# Replacements in a minibinder against a cold shock domain protein

The target is a cold shock domain-containing protein from Gammaproteobacteria, and the sequence used may be one domain of it.

Target sequence: MPIDKGYINAYIEHKGFGFIRREKGRDVLFTIDVLEDKYDTNNLQLKPEVEFDYETTDKGPRATAVRFVYES

Its site centres on a hydrophobic patch of strand residues: Ala10, Ile12, Phe17, Phe19 and Leu29. Around this lie polar and charged residues, including Asn9, His14, Lys15, Arg21, Arg26, Asp27 and Lys59.

The starting minibinder has 74 residues: SPADISVRLVDGRFRITFRGRRYVLDPADAGREQSPLVQLFGQVEDDQWFANVEGRAFLFIVDGDRVRVEDDNN

Folding the sequences together gives this model.
């Protein structure tokens, strides 16, 4: 499963999806169900840095797991 | 609101009028860096595209040559 890094650039809270912006490559769709357990979704507006697993689909890359980067 | 924006699909590209300002977004550029004012992120469904226009999120729902627009005005 390929892995990459980026940040949550956009989401629509009540539709339950958004997009991760990468330094290189196309934006990556995520749904809220693949976010790390117990993450406070109110914090998605802060454009948090993430690491994620993804797959390539006919509609573009889609995240299958999203982990938040907790830097000091 | 829907009254602030209209979208058409012309020659395979989205033509957007938002508050009197005009933009063009090409599906071929979806998910790549575009401009700070207008961004096409990608497909969510076969007929649905996610975009930002002037910092506001919209869902473009394609039906033939017509595009219905939904926004997130919670």
């Amino acid at each position: 499963m390929p892995i990459d890094k980026g940040y949550i650039n956009a989401y629509i809270e009540h539709k339950g999806f958004g997009f991760i912006r990468r330094e290189k490559g196309r934006d990556v769709l995520f749904t809220i169900d693949v976010l790390e357990d117990k993450y406070d979704t109110n914090n998605l507006q802060l454009k948090p840095e993430v690491e994620f697993d993804y797959e390539t689909t006919d509609k573009g890359p889609r995240a299958t797991a999203v982990r938040f980067v907790y830097e000091s | 609101s829907p009254a602030d924006i209209s979208v058409r699909l012309v020659d395979g590209r989205f033509r957007i009028t938002f508050r009197g300002r005009r933009y063009v977004l090409d599906p071929a550029d979806a998910g790549r860096e575009q401009s700070p004012l207008v961004q096409l992120f990608g497909q969510v469904e076969d007929d649905q595209w996610f975009a930002n226009v002037e910092g506001r999120a919209f869902l473009f729902i394609v039906d033939g040559d017509r595009v219905r627009v939904e926004d997130d005005n919670n």

All structures and binding outcomes here are computational predictions, and none comes from an assay. Each design makes replacements in the best binder so far, called the template, and is compared with it.

## Tyrosine in place of Asp29, Gly42 and Asp72

Together, these three tyrosines are predicted to weaken binding severely. The original residues only graze the target's Arg26, Phe19 and His14, respectively. With the bulky rings added, the binder cannot be placed reliably, and no single replacement can be blamed.

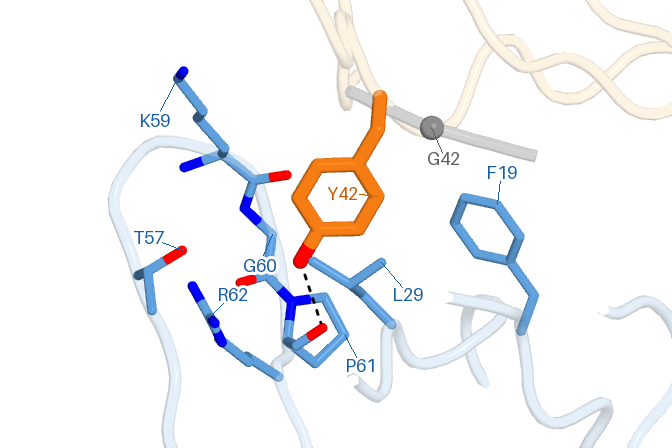
Tyrosine in place of Gly42 near target Phe19, Leu29 and Lys59, with the old residue gray, the new orange and the target's residues blue. Each close-up shows one of several predicted models, with close polar atoms joined by dashes; the discussion ignores those that don't recur across predictions.

## Leucine in place of Phe50

Leucine here is expected to enhance affinity. From its strand, the phenylalanine rests against the target's Ala10, Ile12, Phe17 and Phe19, and leucine gives up only Ala10. A smaller, more flexible hydrophobic side chain may fit better against the aromatic rings. This design becomes the template.

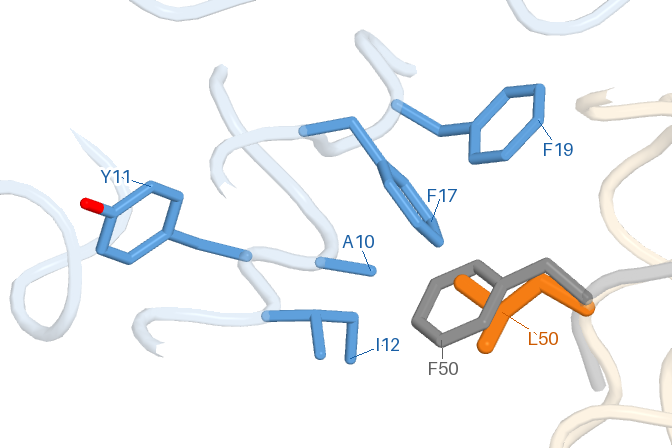
Leucine in place of Phe50, with target Ala10, Ile12, Phe17 and Phe19.

## Proline in place of Phe41

With proline, the modelled interface deteriorates sharply. Phe41 covers target Ala10 and Phe19, whereas proline meets Phe19 and Asp27. Elsewhere the binder gains contacts with target Gly18 and Asn9, but loses a hydrogen bond to Arg26 and packing against Lys59. Proline lacks a backbone NH and may distort this strand.

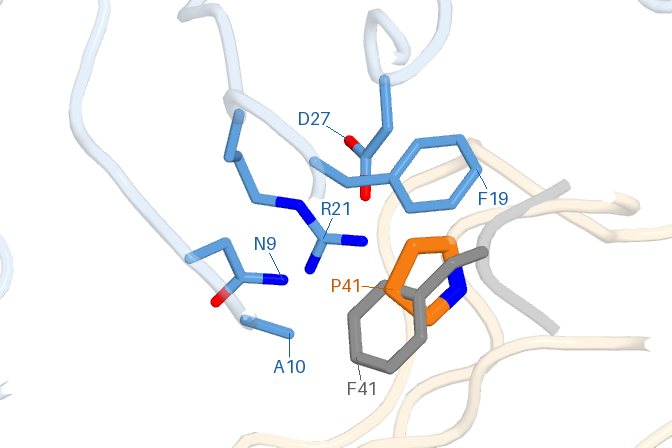
Proline in place of Phe41, with target Ala10, Phe19 and Asp27.

## Tryptophan in place of Leu50

Tryptophan is predicted to be highly damaging. Leucine nestles against target Ile12, Phe17 and Phe19, but the new design has no dependable binding arrangement. The indole is probably too large for this space.

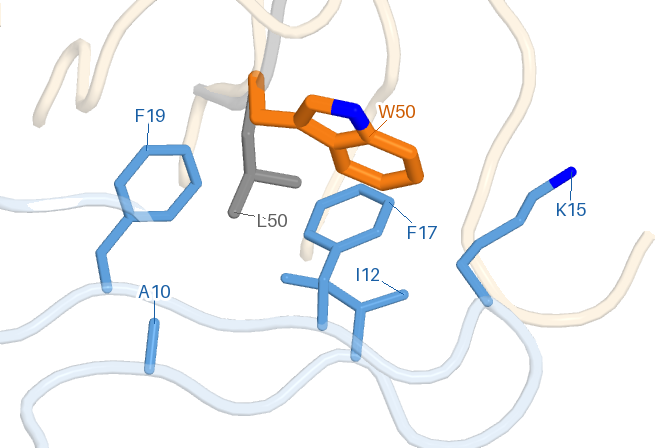
Tryptophan in place of Leu50, with target Ile12, Phe17 and Phe19.

## Tyrosine in place of Leu59

This replacement is predicted to diminish binding greatly. Leucine touches target Lys15, and tyrosine also reaches Ile12 and Phe17. However, the binder's Leu50 loses Phe17, and its Glu70 loses a salt bridge to Lys15. The ring seems to gain contacts by displacing more valuable ones.

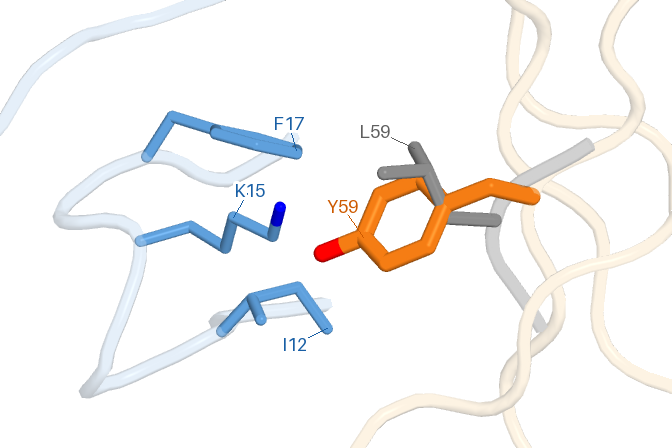
Tyrosine in place of Leu59, with target Ile12, Lys15 and Phe17.

## Isoleucine in place of Gly42, methionine in place of Leu50, tryptophan in place of Glu70

The combination is expected to reduce affinity substantially. In the template, Gly42 skims target Phe19, Leu50 sits on the hydrophobic patch and Glu70 pairs with target Lys15. No trustworthy complex emerges after the replacements. Crowding or the missing negative charge could contribute, but their effects cannot be separated.

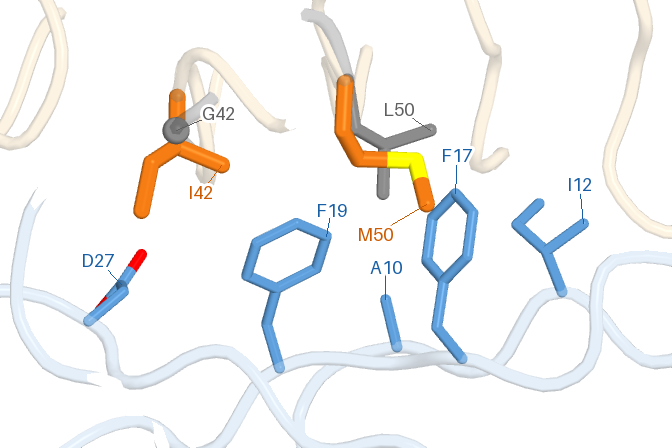
Methionine in place of Leu50 and isoleucine in place of Gly42, with target Ile12, Phe17 and Phe19.

## Lysine in place of Ala28 and Gln39, isoleucine in place of Val44

The modelled interface deteriorates markedly. Position 28 loses its backbone hydrogen bond to target Arg26, while Lys39 gains one to Arg21. Ile44 keeps valine's contacts with target Phe17 and Phe19 and adds Leu29. Within the binder, Leu40 now meets Phe19, Phe41 leaves Ala10 and Phe19, and Leu59 leaves Lys15, suggesting an unfavorable shift across the target.

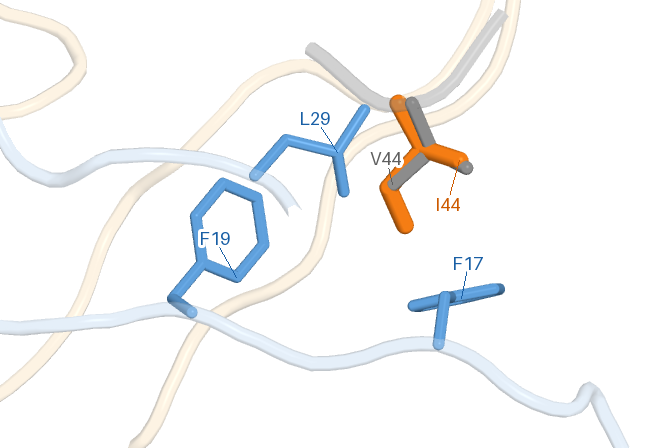
Isoleucine in place of Val44, with target Phe17, Phe19 and Leu29.

## Proline in place of Glu33, aspartate in place of Gly55, leucine in place of Asp72

These loop replacements are predicted to strengthen binding. In the template Asp72 lies against target Ile12, and leucine extends this contact to His14. Pro33 newly brushes target Arg21, position 55 still makes no lasting contact, and binder Leu59 lets go of Lys15. Leucine plausibly suits nonpolar Ile12 better than an acid does, though its contribution is not isolated. All three enter the template.

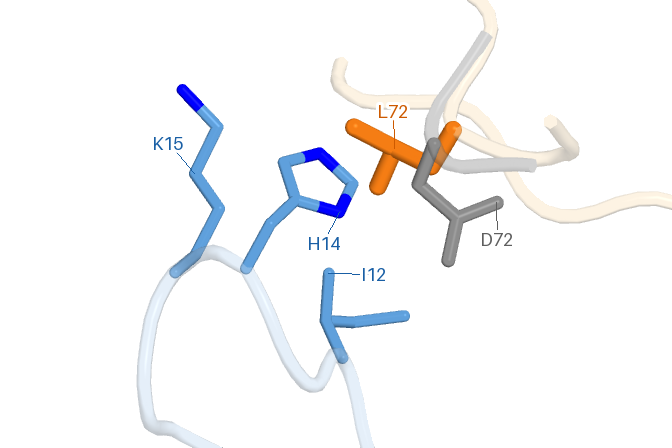
Leucine in place of Asp72, with target Ile12, His14 and Lys15.

## Alanine in place of Leu50

Alanine is expected to reduce affinity sharply. It retains target Phe19 but loses leucine's contacts with Ile12 and Phe17. A methyl group appears too short to span the patch.

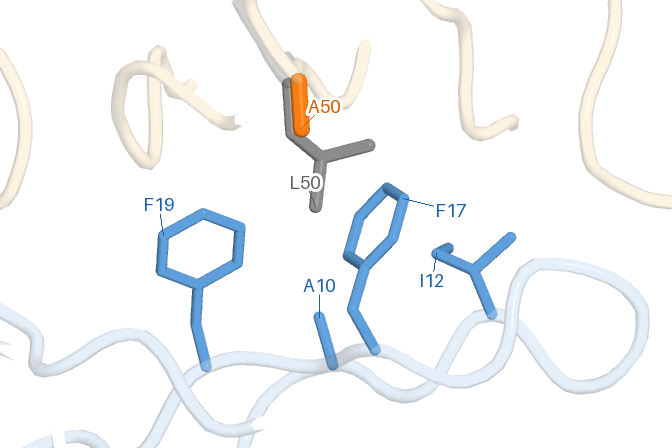
Alanine in place of Leu50, with target Ile12, Phe17 and Phe19.

## Serine in place of Arg32

Serine is predicted to weaken binding greatly. Arg32 lies along target Arg26 despite their shared positive charge, while serine makes no persistent contact. Arginines can stack, and that packing may outweigh the repulsion here.

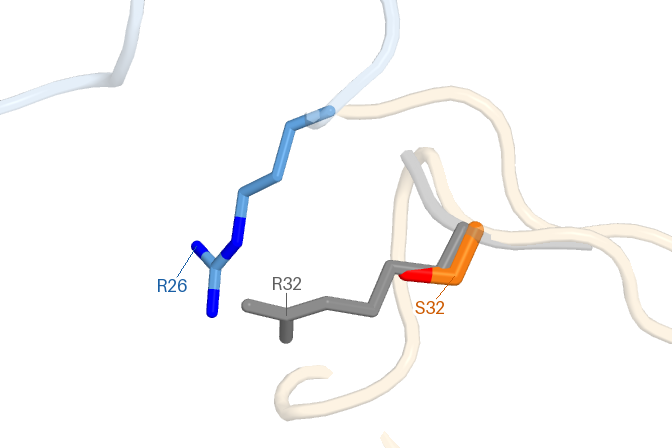
Serine in place of Arg32, with target Arg26.

## Arginine in place of Phe41

Arginine is predicted to diminish binding. It keeps target Phe19, hydrogen-bonds to Asn9 and forms a salt bridge with Asp27, but loses Ala10 and approaches positively charged Arg21. The polar gains apparently do not repay the loss of the phenyl ring.

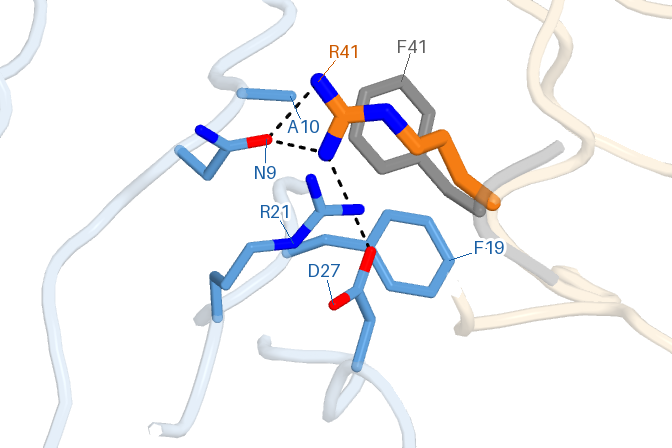
Arginine in place of Phe41, with target Asn9, Phe19, Arg21 and Asp27.

## Tryptophan in place of Gly42

This single replacement is predicted to be severely damaging. Glycine makes only glancing contact with target Phe19, yet with tryptophan the binder's placement becomes uncertain. There may be little room for a side chain at this strand position.

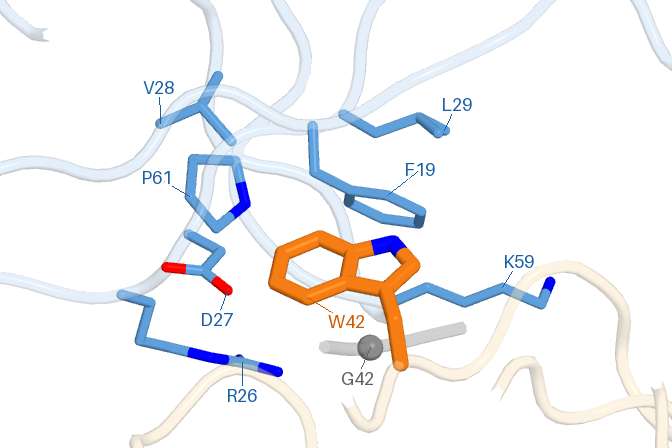
Tryptophan in place of Gly42, with target Phe19, Asp27 and Leu29.

## Serine in place of Ala57

With serine, the modelled interface improves. Both the old and new residues scarcely reach target Ile12, so the contacts do not explain the gain. Ser57 joins the template.

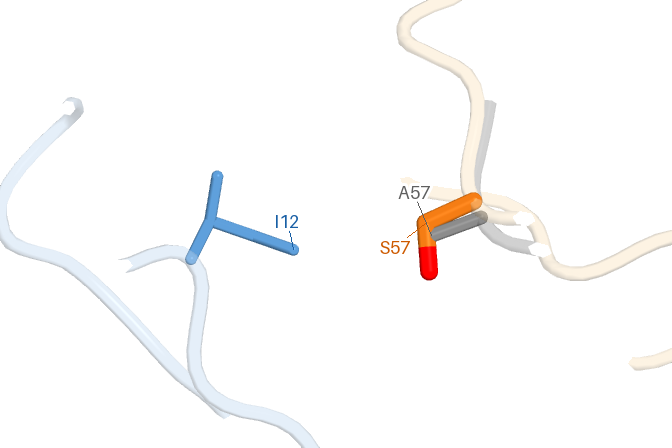
Serine in place of Ala57, with target Ile12.

## Glutamate in place of Pro33, valine in place of Gln43, glutamine in place of Asp46

This set is expected to reduce affinity. Position 33 still grazes target Arg21, and position 43 still leans on Lys59. Gln46 only brushes that lysine, where aspartate packed against it and formed a salt bridge. The lost charge pair is a plausible cause, though it is not tested alone.

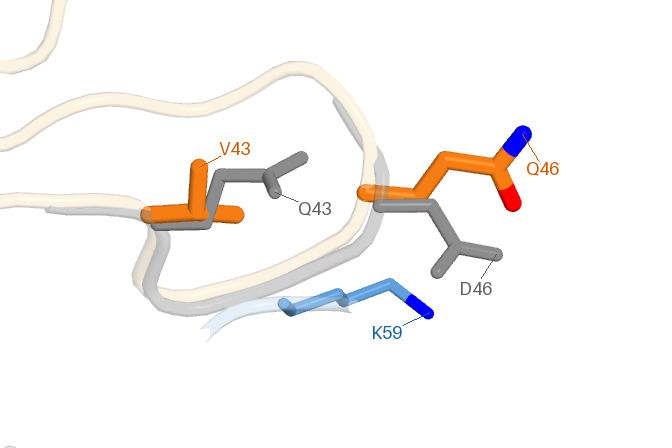
Valine in place of Gln43 and glutamine in place of Asp46, with target Lys59.

## Glutamate in place of Ala28

Glutamate is predicted to be tolerated, leaving binding about the same. The hydrogen bond to target Arg26 is a backbone interaction and survives this replacement. The template keeps alanine.

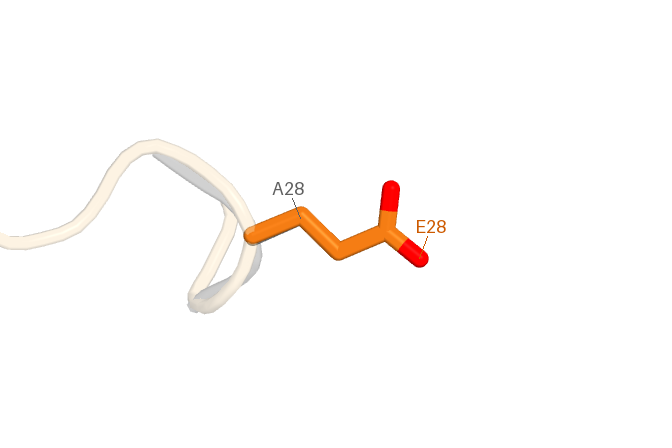
Glutamate in place of Ala28, with no target residue near enough to draw.

## Proline in place of Ala28, asparagine in place of Gly31, aspartate in place of Glu70

Jointly, these are predicted to diminish binding drastically. The template residues supply backbone hydrogen bonds to target Arg26 and Asp27 and the salt bridge to Lys15. The new design finds no convincing position on the target, perhaps because the loop changes shape or the shorter acid reaches less well.

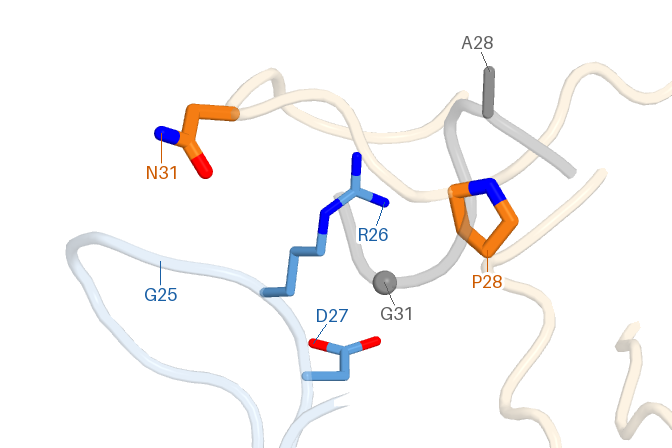
Asparagine in place of Gly31 and proline in place of Ala28, overlaid on the template's pose, with target Gly25, Arg26 and Asp27.

## Threonine in place of Gly31, aspartate in place of Arg32, tryptophan in place of Gln43

A large reduction in affinity is expected from this design. In the template, Gly31 bonds to the backbone of target Asp27, Arg32 lies along Arg26, and Gln43 meets Lys59. The altered complex is too uncertain to show which replacement matters most.

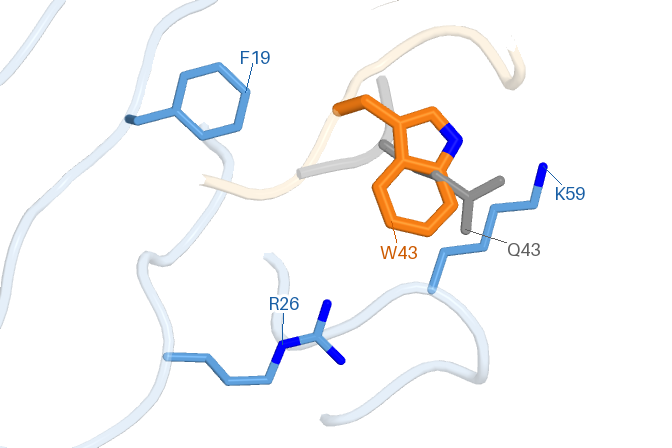
Tryptophan in place of Gln43, with target Phe19, Arg26 and Lys59.

## The best design and what the target wants

The best design carries Pro33, Leu50, Asp55, Ser57 and Leu72. Its interface is modelled with confidence, and it is predicted to bind far better than the starting minibinder.

Final sequence: SPADISVRLVDGRFRITFRGRRYVLDPADAGRPQSPLVQLFGQVEDDQWLANVEDRSFLFIVDGDRVRVEDLNN

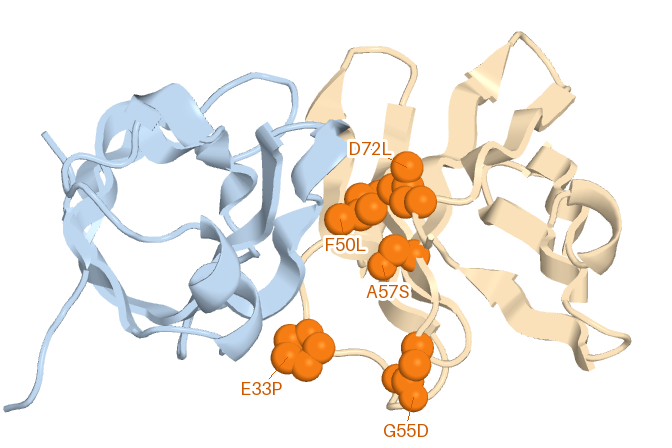
The whole final complex, with the target pale blue, the binder pale orange and side chains that differ from the start as orange spheres.

The predictions favor a closely fitted hydrophobic centre, with binder Phe41, Val44 and Leu50 covering target Ala10, Ile12, Phe17 and Phe19. Size appears to matter at position 50, where leucine outperforms phenylalanine and far outperforms alanine or tryptophan. Position 41 prefers phenylalanine to arginine or proline. Leu72 extends the packing to target His14 and Lys15, although its predicted benefit cannot be separated from Pro33 and Asp55. Serine is favored at 57 for no evident reason.

Around the rim, the favored designs keep acids at 46 and 70 opposite target Lys59 and Lys15, and arginine at 32 against Arg26. Binder Ala28, Ala30 and Gly31 hold target Arg26 and Asp27 through backbone hydrogen bonds. In the final model, binder Gln39 also hydrogen-bonds to Arg21, and Gln43 rests on Lys59.

The predictions argue against bulk at Gly42, proline in the strand at 41 and tyrosine at 59. More generally, they disfavor new contacts that come at the expense of the central packing or the existing salt bridges.